The target is the Rho-binding antiterminator from an endosymbiont of an unidentified scaly snail, isolate Monju: MHSELEQLVMHSFRGWVYWLGHAGETACEGRLLDLRVRDGVEYLVLDTSGGRCEVRLDRLRQIVDPAGRVCWRQKTDTQEAGDVTG

The starting binder is a nanobody, numbered sequentially along its chain: QVQLQESGGGLVMTGGSLRLSCAVSGRTSGIIFMAWFRQAPGKEREFVSGMLLGIGTTYSADSVKDRFTISRDKTKNTVYLQMNSLKPEDTAVYYCAAVSGMITIERISESDFNYWGQGTQVTVSS

Backbone model:
Amino acid sequence: MHSELEQLVMHSFRGWVYWLGHAGETACEGRLLDLRVRDGVEYLVLDTSGGRCEVRLDRLRQIVDPAGRVCWRQKTDTQEAGDVTG
Amino acid sequence: QVQLQESGGGLVMTGGSLRLSCAVSGRTSGIIFMAWFRQAPGKEREFVSGMLLGIGTTYSADSVKDRFTISRDKTKNTVYLQMNSLKPEDTAVYYCAAVSGMITIERISESDFNYWGQGTQVTVSS
């Protein structure tokens, strides 16, 4: 279920995005541009100061607004729904 | 512009405790990670402890992880380093630093940090 994330993208949300990247825990500030599917895997597309970045939804952890409020959090507590299936 | 100002350094005996403060002012909305570094005479500046501001996760160098704790007070825009069980090897100038943009925790580097304080001296005597 991505309705909250889709809403953030539709409103061009800008904030802090936290994910588990290949090299470890990664955080950046950016604008949410799009949700895309490639080869069955869902991605969040970000516009950051370092350029465009794609984050797998199953590795995305949190999105936080500039005031520090959590606007989206990955669901991690169920046996079969521990990741966002893409 | 972001300005960082350290305080709380001084002379302390081995085994003692000290709390450093870093006041953050200016346009702070882009700051995602704050950290303490230290530099002993004749040595390279090294990472001590850091915090992801949005989610609050903290990271510390192995040499200090059981003795030093980073924290912050959102209402005062202040980050702290609580240093316990101090040793002469902890003697250094301590710097507060901040990241704007992006950081990867497994690869923390001085070059990731956009803003630096002027430093505060900590001296641990035997």
């Amino acid at each position: 279920m991505h309705s909250e994330l889709e809403q953030l993208v539709m409103h061009s949300f800008r904030g802090w995005v936290y994910w588990l990247g290949h090299a470890g825990e990664t955080a950046c500030e950016g604008r949410l541009l799009d949700l895309r599917v490639r080869d069955g895997v869902e991605y969040l597309v970000l516009d950051t100061s370092g350029g465009r970045c794609e984050v797998r939804l199953d590795r995305l952890r949190q999105i936080v607004d500039p005031a520090g409020r959590v606007c989206w959090r990955q669901k991690t507590d169920t046996q079969e729904a521990g990741d966002v299936t893409g | 512009q972001v300005q960082l100002q350290e305080s709380g350094g001084g002379l302390v005996m081995t085994g003692g405790s000290l709390r450093l403060s870093c006041a953050v002012s200016g346009r702070t909305s882009g700051i995602i990670f704050m950290a303490w570094f230290r530099q002993a005479p004749g040595k390279e500046r090294e990472f001590v402890s850091g915090m992801l501001l949005g989610i609050g996760t903290t990271y510390s160098a192995d040499s200090v992880k059981d003795r030093f704790t980073i924290s912050r007070d959102k209402t005062k825009n202040t980050v702290y380093l609580q240093m316990n069980s101090l040793k002469p090897e902890d003697t250094a100038v301590y710097y507060c630093a901040a990241v704007s943009g992006m950081i990867t925790i497994e690869r923390i580097s001085e070059s990731d940090f956009n803003y630096w304080g002027q430093g505060t001296q900590v001296t641990v005597s035997s």

All structures and binding changes described here are computed predictions, and none has been checked by measurement.

What does I105N, in the binder's CDR3, do to the starting design? It makes a poorer predicted binder. I105 forms a backbone-to-backbone hydrogen bond with target E25 and also rests against that residue, whereas the variant has no reliable docked position. Asparagine could make the same backbone bond, so the loss may lie in isoleucine's nonpolar bulk and its preference for an extended backbone. The starting design remains the baseline.

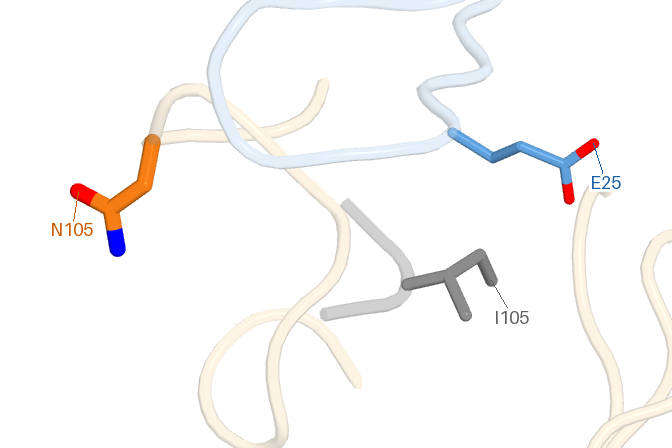
I105N is overlaid on the earlier design's pose beside target E25, with the old side chain gray, the new one orange and the target blue. The close-ups each come from a single predicted structure, whose polar contacts are dashed; a bond that most other predictions lack is treated as absent in the text.

How does G54R in CDR2 compare? This variant is more likely to bind, by the model. Glycine offers only a backbone hydrogen bond to target Y18. Arginine instead lies against target W16 and hydrogen bonds to the backbone of P66, plausibly because it has both a long stalk and a polar tip. Elsewhere, binder R107 gains contact with target A23, while binder I55 loses target Q62. G54R joins the baseline.

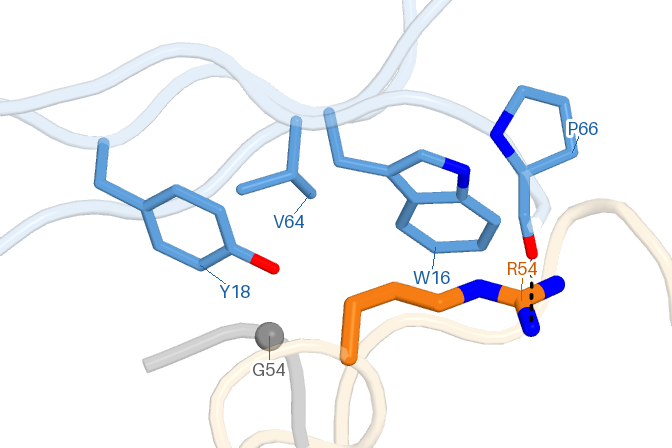
G54R is shown with target W16, Y18, V64 and P66.

What happens with M102R in CDR3? The variant is expected to be a weaker binder. M102 nestles against target W19, T26 and C28, and with arginine the model cannot settle on a complex. This largely nonpolar patch probably suits an uncharged chain better than a charged group that needs water or polar partners. Methionine stays.

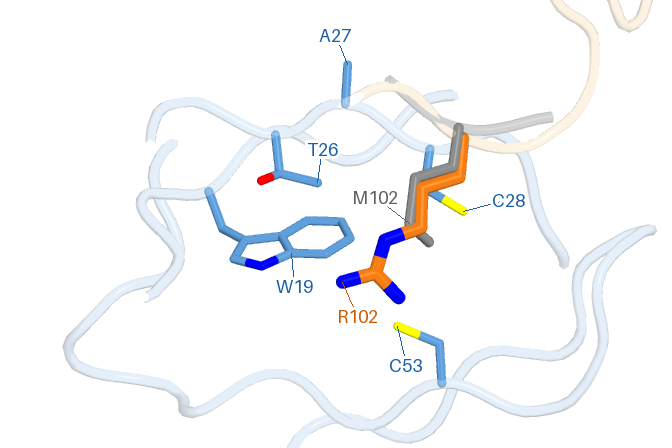
M102R is shown with target W19, T26, A27, C28 and C53.

What comes of pairing I32L in CDR1 with E106Q in CDR3? The result is a far better predicted binder. L32 covers the same target residues as isoleucine: W16, A27 and C28. Q106 keeps glutamate's contact with target G24 and its hydrogen bond to the E25 backbone, and adds packing and a further hydrogen bond with E25. Removing a negative charge beside a target glutamate is a plausible benefit, but the two mutations arrive together, so neither can be given the credit. Both enter the baseline.

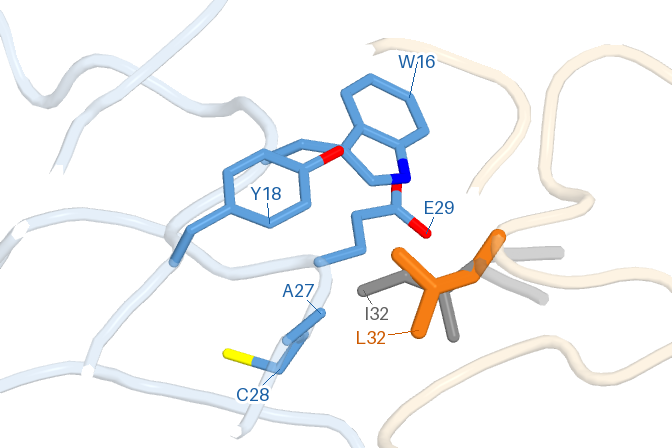
I32L is shown with target W16, Y18, A27, C28 and E29.

How does L32P in CDR1 fare? By the model, it is much less likely to bind. Leucine's contacts with target W16, A27 and C28 give way to a complex too uncertain to interpret. Proline has less reach, lacks a backbone NH and restricts the loop's shape, any of which could unseat CDR1. L32 is kept.

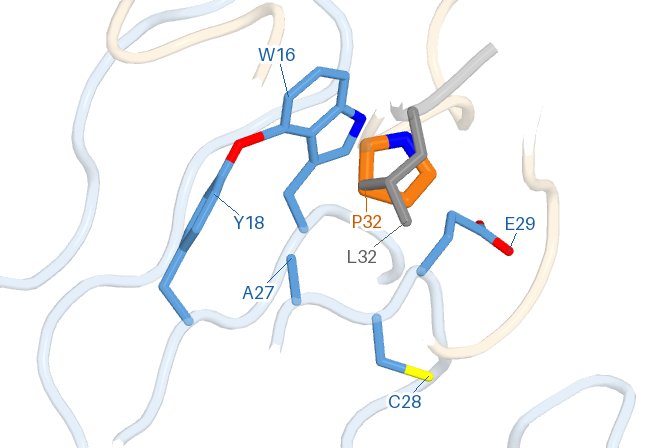
L32P is shown with target W16, Y18, A27, C28 and E29.

What is the effect of Y59L in CDR2 together with Q106N in CDR3? A much weaker binder is expected. In the baseline, Y59 and Q106 both press against target E25 and hydrogen bond to it, but the variant finds no dependable placement. Leucine has no hydroxyl to offer, and asparagine holds its amide one carbon closer to the backbone. Either could weaken the hold on E25, and neither mutation is kept.

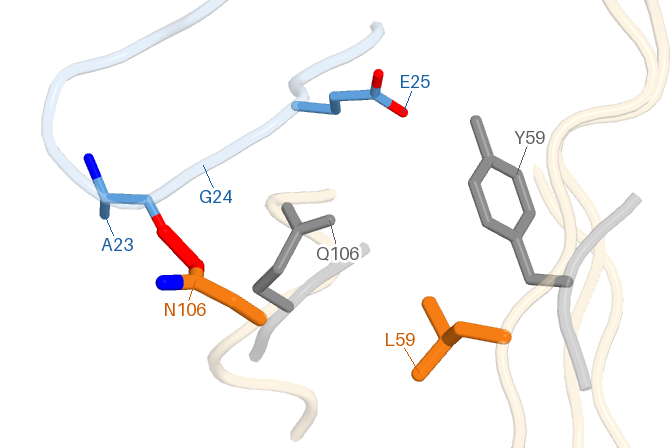
Q106N and Y59L are shown with target A23, G24 and E25.

And G30Y in CDR1 combined with Q106R? This is a much poorer predicted binder. G30 only grazes target W16 and E29, while Q106 fits against G24 and E25; after the mutations, no convincing complex emerges. Tyrosine may crowd the edge of the interface, or arginine may fit poorly despite having the opposite charge to E25. The pair does not reveal which, and the baseline is unchanged.

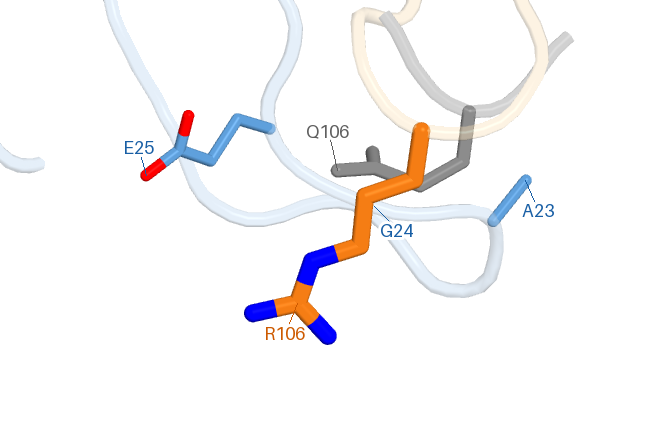
Q106R is shown with target A23, G24 and E25.

What does Y59H in CDR2 do on its own? The model makes it far less likely to bind. Tyrosine packs against target E25 and hydrogen bonds to it, whereas histidine makes no lasting contact with the target. The backbone bond between binder G101 and target E29 also disappears. Histidine is aromatic and can donate a hydrogen bond, so its shorter reach is a likely explanation. Y59 stays.

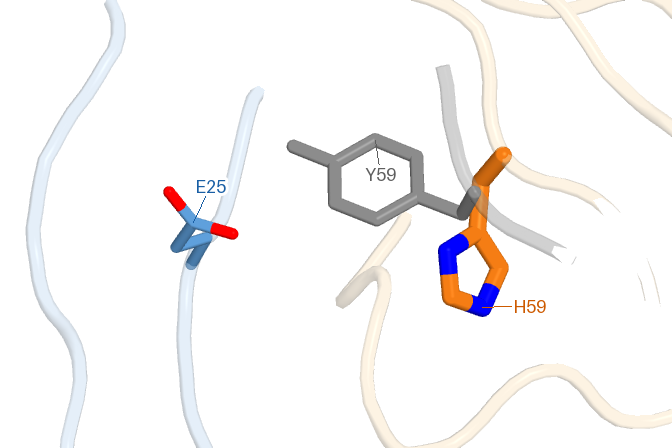
Y59H is shown with target E25.

Where does R107G in CDR3 leave the design? It is expected to be a weaker binder. Arginine leans on target A23, a contact glycine does not maintain. Binder L32 also loses target A27, and binder Q106 loses a hydrogen bond to target E25. These wider changes suggest that a side chain at 107 helps steady the loop and the binder's seating. R107 is retained.

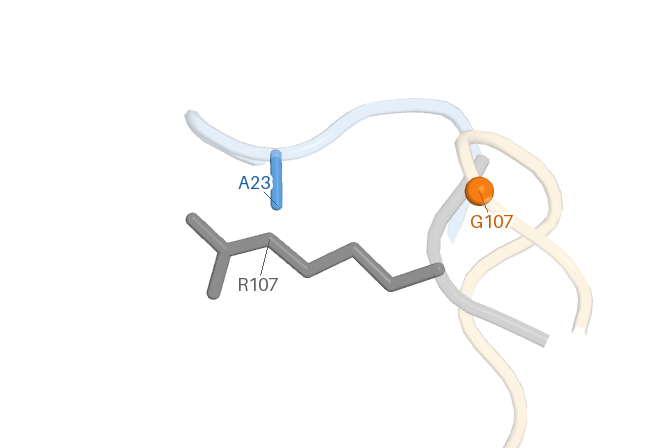
R107G is shown with target A23.

How does the design respond to I103F in CDR3? Its predicted binding is far poorer. I103 pairs backbone to backbone with target A27, and the phenylalanine variant cannot be placed with confidence. Since the original contact uses the main chain, the side chain's role is probably indirect: branched isoleucine favors a strand-like shape, and a large ring may disturb the packing that supports it. The mutation is dropped.

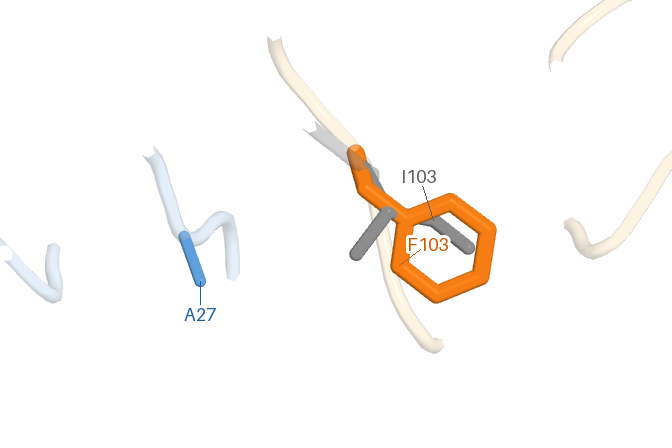
I103F is shown with target A27.

What about Q106G in CDR3? It is much less likely to bind, by the model. Glutamine's packing against target G24 and E25 and its hydrogen bonds to E25 are replaced by a faint brush with A23 and E25. Binder L32 picks up target E29, evidently without making up the difference. This single mutation suggests that the side chain at 106 matters, both for its contacts and perhaps for restraining the loop. Q106 stays.

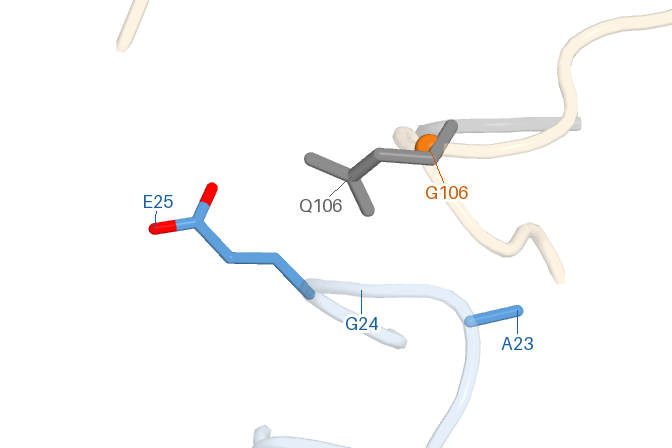
Q106G is shown with target A23, G24 and E25.

Which way does G101R in CDR3 move the prediction? It points to a far weaker binder. G101 makes a backbone-to-backbone hydrogen bond with target E29, while arginine only skims A27, C28, E29 and S49. A salt bridge to E29 might seem available, but none appears. The position probably has little room for a side chain, or needs a backbone shape that glycine adopts most easily. G101 remains.

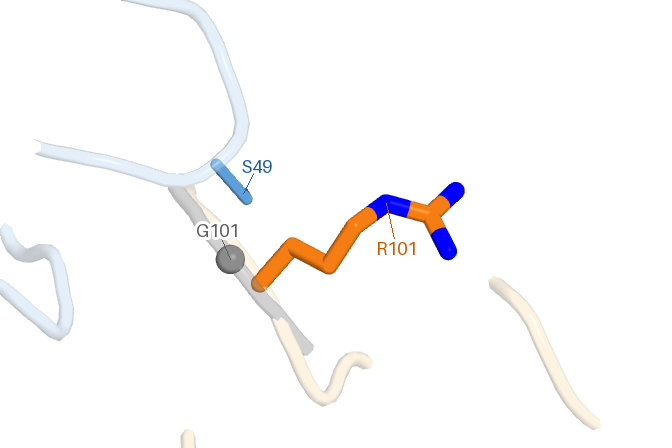
G101R is shown with target S49.

What does R107K in CDR3 change? The variant is about as likely to bind as the baseline, by the model. Lysine rests on target A23 just as arginine does. Considered alongside R107G, this suggests that a long, positively charged side chain serves here without arginine's particular head group. With no clear gain, the baseline keeps R107.

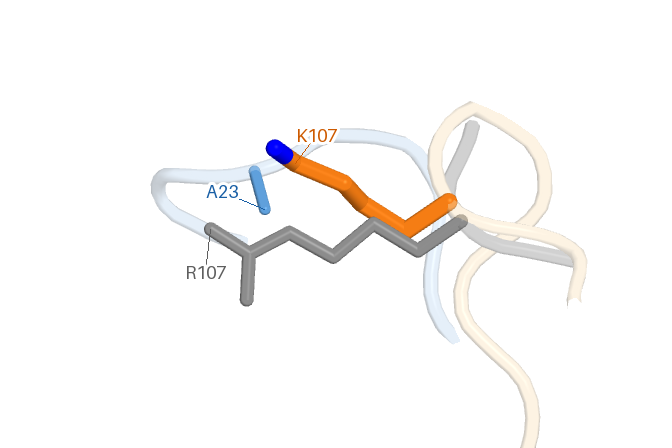
R107K is shown with target A23.

How do G101F and R107G, both in CDR3, behave together? They give a much poorer predicted binder. The baseline's bond from G101 to target E29 and contact from R107 to target A23 give way to an uncertain docking. R107G is already unfavorable alone, so phenylalanine's share cannot be isolated, although crowding at 101 would agree with the arginine result. Neither mutation is adopted.

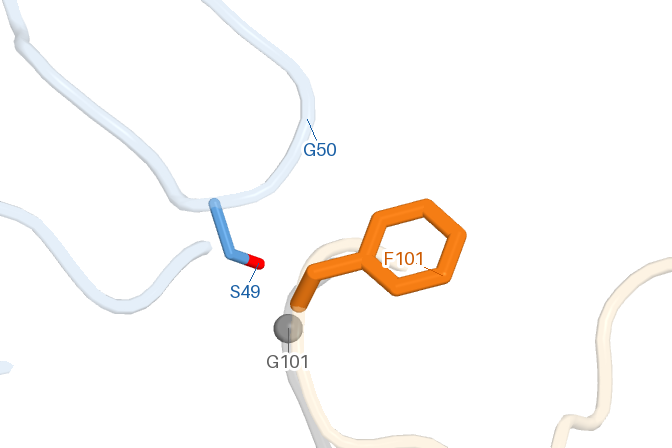
G101F is shown with target S49 and G50.

What follows from I55L in CDR2? The variant is expected to be a much weaker binder. Both isomers sit against target Y18, and the visible loss is elsewhere, in the backbone bond between binder G101 and target E29. Moving the side chain's branch point might shift how the binder sits, but the contacts do not explain so large an effect. I55 is kept.

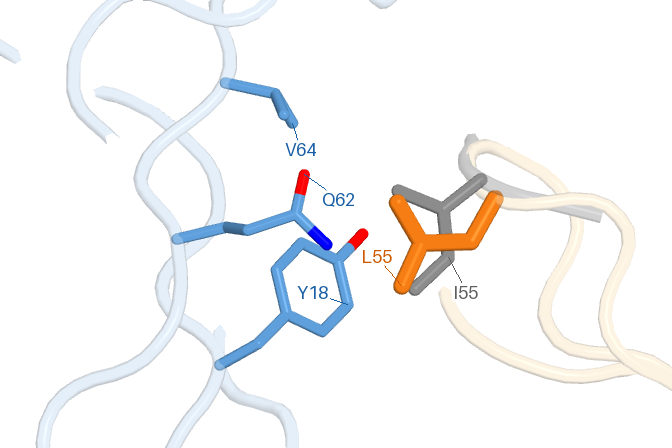
I55L is shown with target Y18, Q62 and V64.

What happens when G101V accompanies I103S in CDR3? Binding becomes far less likely, by the model. The original residues make backbone bonds to target E29 and A27, respectively, and the variant has no trustworthy bound arrangement. Valine adds bulk where glycine has none, while serine removes a branched nonpolar chain. Either could disrupt the backbone pairing, and the baseline stands.

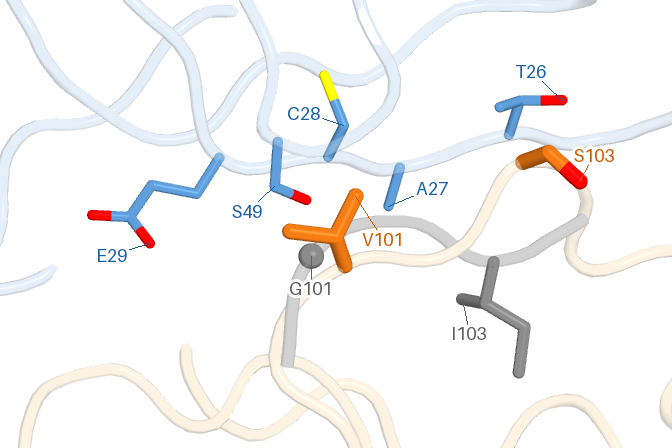
G101V and I103S are overlaid on the earlier design's pose with target T26, A27, C28, E29 and S49.

How does Q106G perform alongside E110P, also in CDR3? The pair is a far poorer predicted binder. G106 gives up glutamine's contacts with target G24 and E25 and only brushes A23. Neither glutamate nor proline at 110 has a persistent target contact. Q106G alone causes a large drop, so the result says little about proline except that it does not rescue the design. Both mutations are set aside.

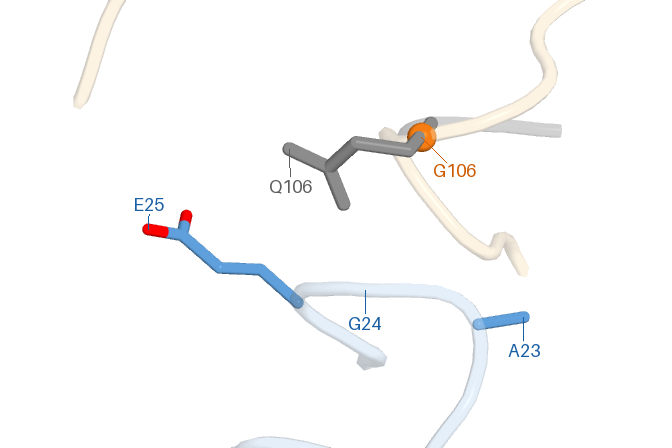
Q106G is shown with target A23, G24 and E25.

What is the outcome of M102F in CDR3? A weaker binder is expected. Phenylalanine keeps methionine's contacts with target T26 and C28 and also touches W19, which methionine reaches in some of the modelled structures. The contacts alone therefore do not explain the decline. Taken with M102R, the result suggests a site that prefers a flexible, uncharged chain to either a rigid ring or a charge. M102 stays.

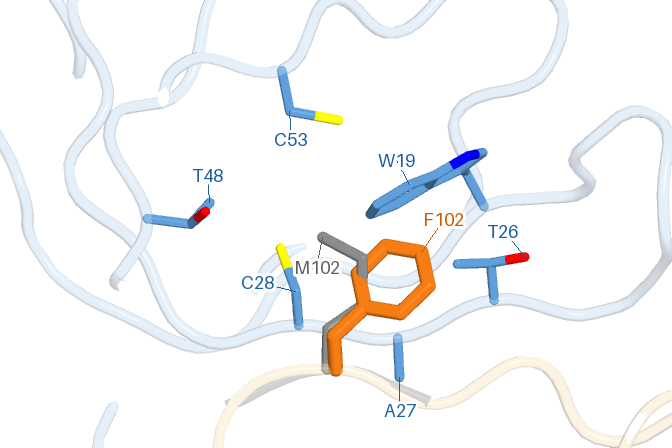
M102F is shown with target W19, T26, A27, C28, T48 and C53.

How does L52F in CDR2 turn out? It is a better predicted binder. Leucine contacts target Y18, while phenylalanine spans both Y18 and A27, plausibly filling more of that nonpolar surface. The gain comes even though binder L32 loses target C28 and binder G101 loses its backbone bond to target E29, so that bond does not appear indispensable. L52F is carried forward.

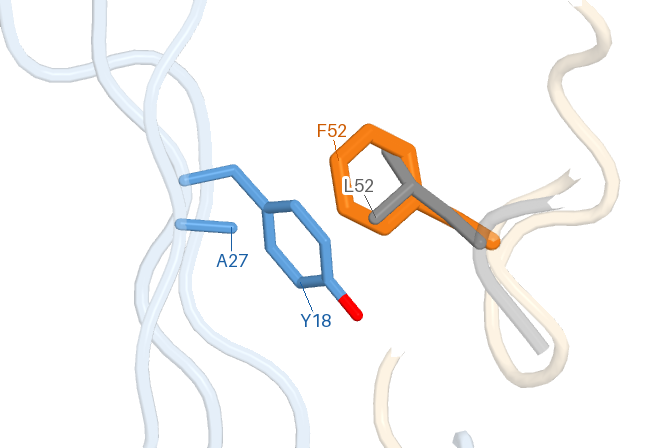
L52F is shown with target Y18 and A27.

The best design overall carries I32L, F52 from L52F, R54 from G54R and Q106 from E106Q. It is expected to be a far stronger binder than the start, although its modelled interface is only moderately confident.

Its sequence is: QVQLQESGGGLVMTGGSLRLSCAVSGRTSGILFMAWFRQAPGKEREFVSGMFLRIGTTYSADSVKDRFTISRDKTKNTVYLQMNSLKPEDTAVYYCAAVSGMITIQRISESDFNYWGQGTQVTVSS

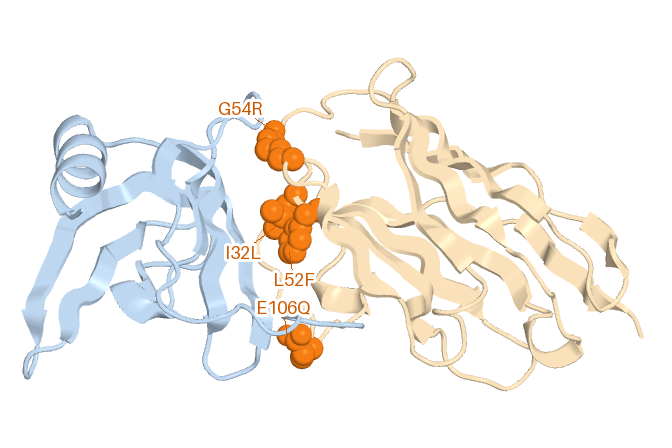
The final complex has the target in pale blue, the binder in pale orange and the side chains that differ from the start as orange spheres.

The predictions favor a binder whose CDR3 runs along the target's strand, with I103 and I105 pairing through their backbones with target A27 and E25, and binder T104 hydrogen bonding to target T26. Isoleucine is preferred at 103 and 105, flexible methionine at 102 and glycine at 101. Around target E25, the favored partners are neutral hydrogen bonders with enough reach, Y59 and Q106. Next to them, arginine or lysine at 107 rests on target A23.

The neighboring nonpolar surface favors binder L32 against target A27, aromatic F52 across target Y18 and A27, and I55 against target Y18 and V64. Binder R54 extends the interface over target W16, V64 and G68 and bonds to the P66 backbone.

The predictions argue against proline at 32, bulk at 101, arginine or phenylalanine at 102, a large ring at 103, asparagine at 105, and shortening 59 or reducing 106 or 107 to glycine. They also caution against assuming that similar residues are interchangeable, since leucine at 55 keeps the Y18 contact and still gives a much poorer predicted binder.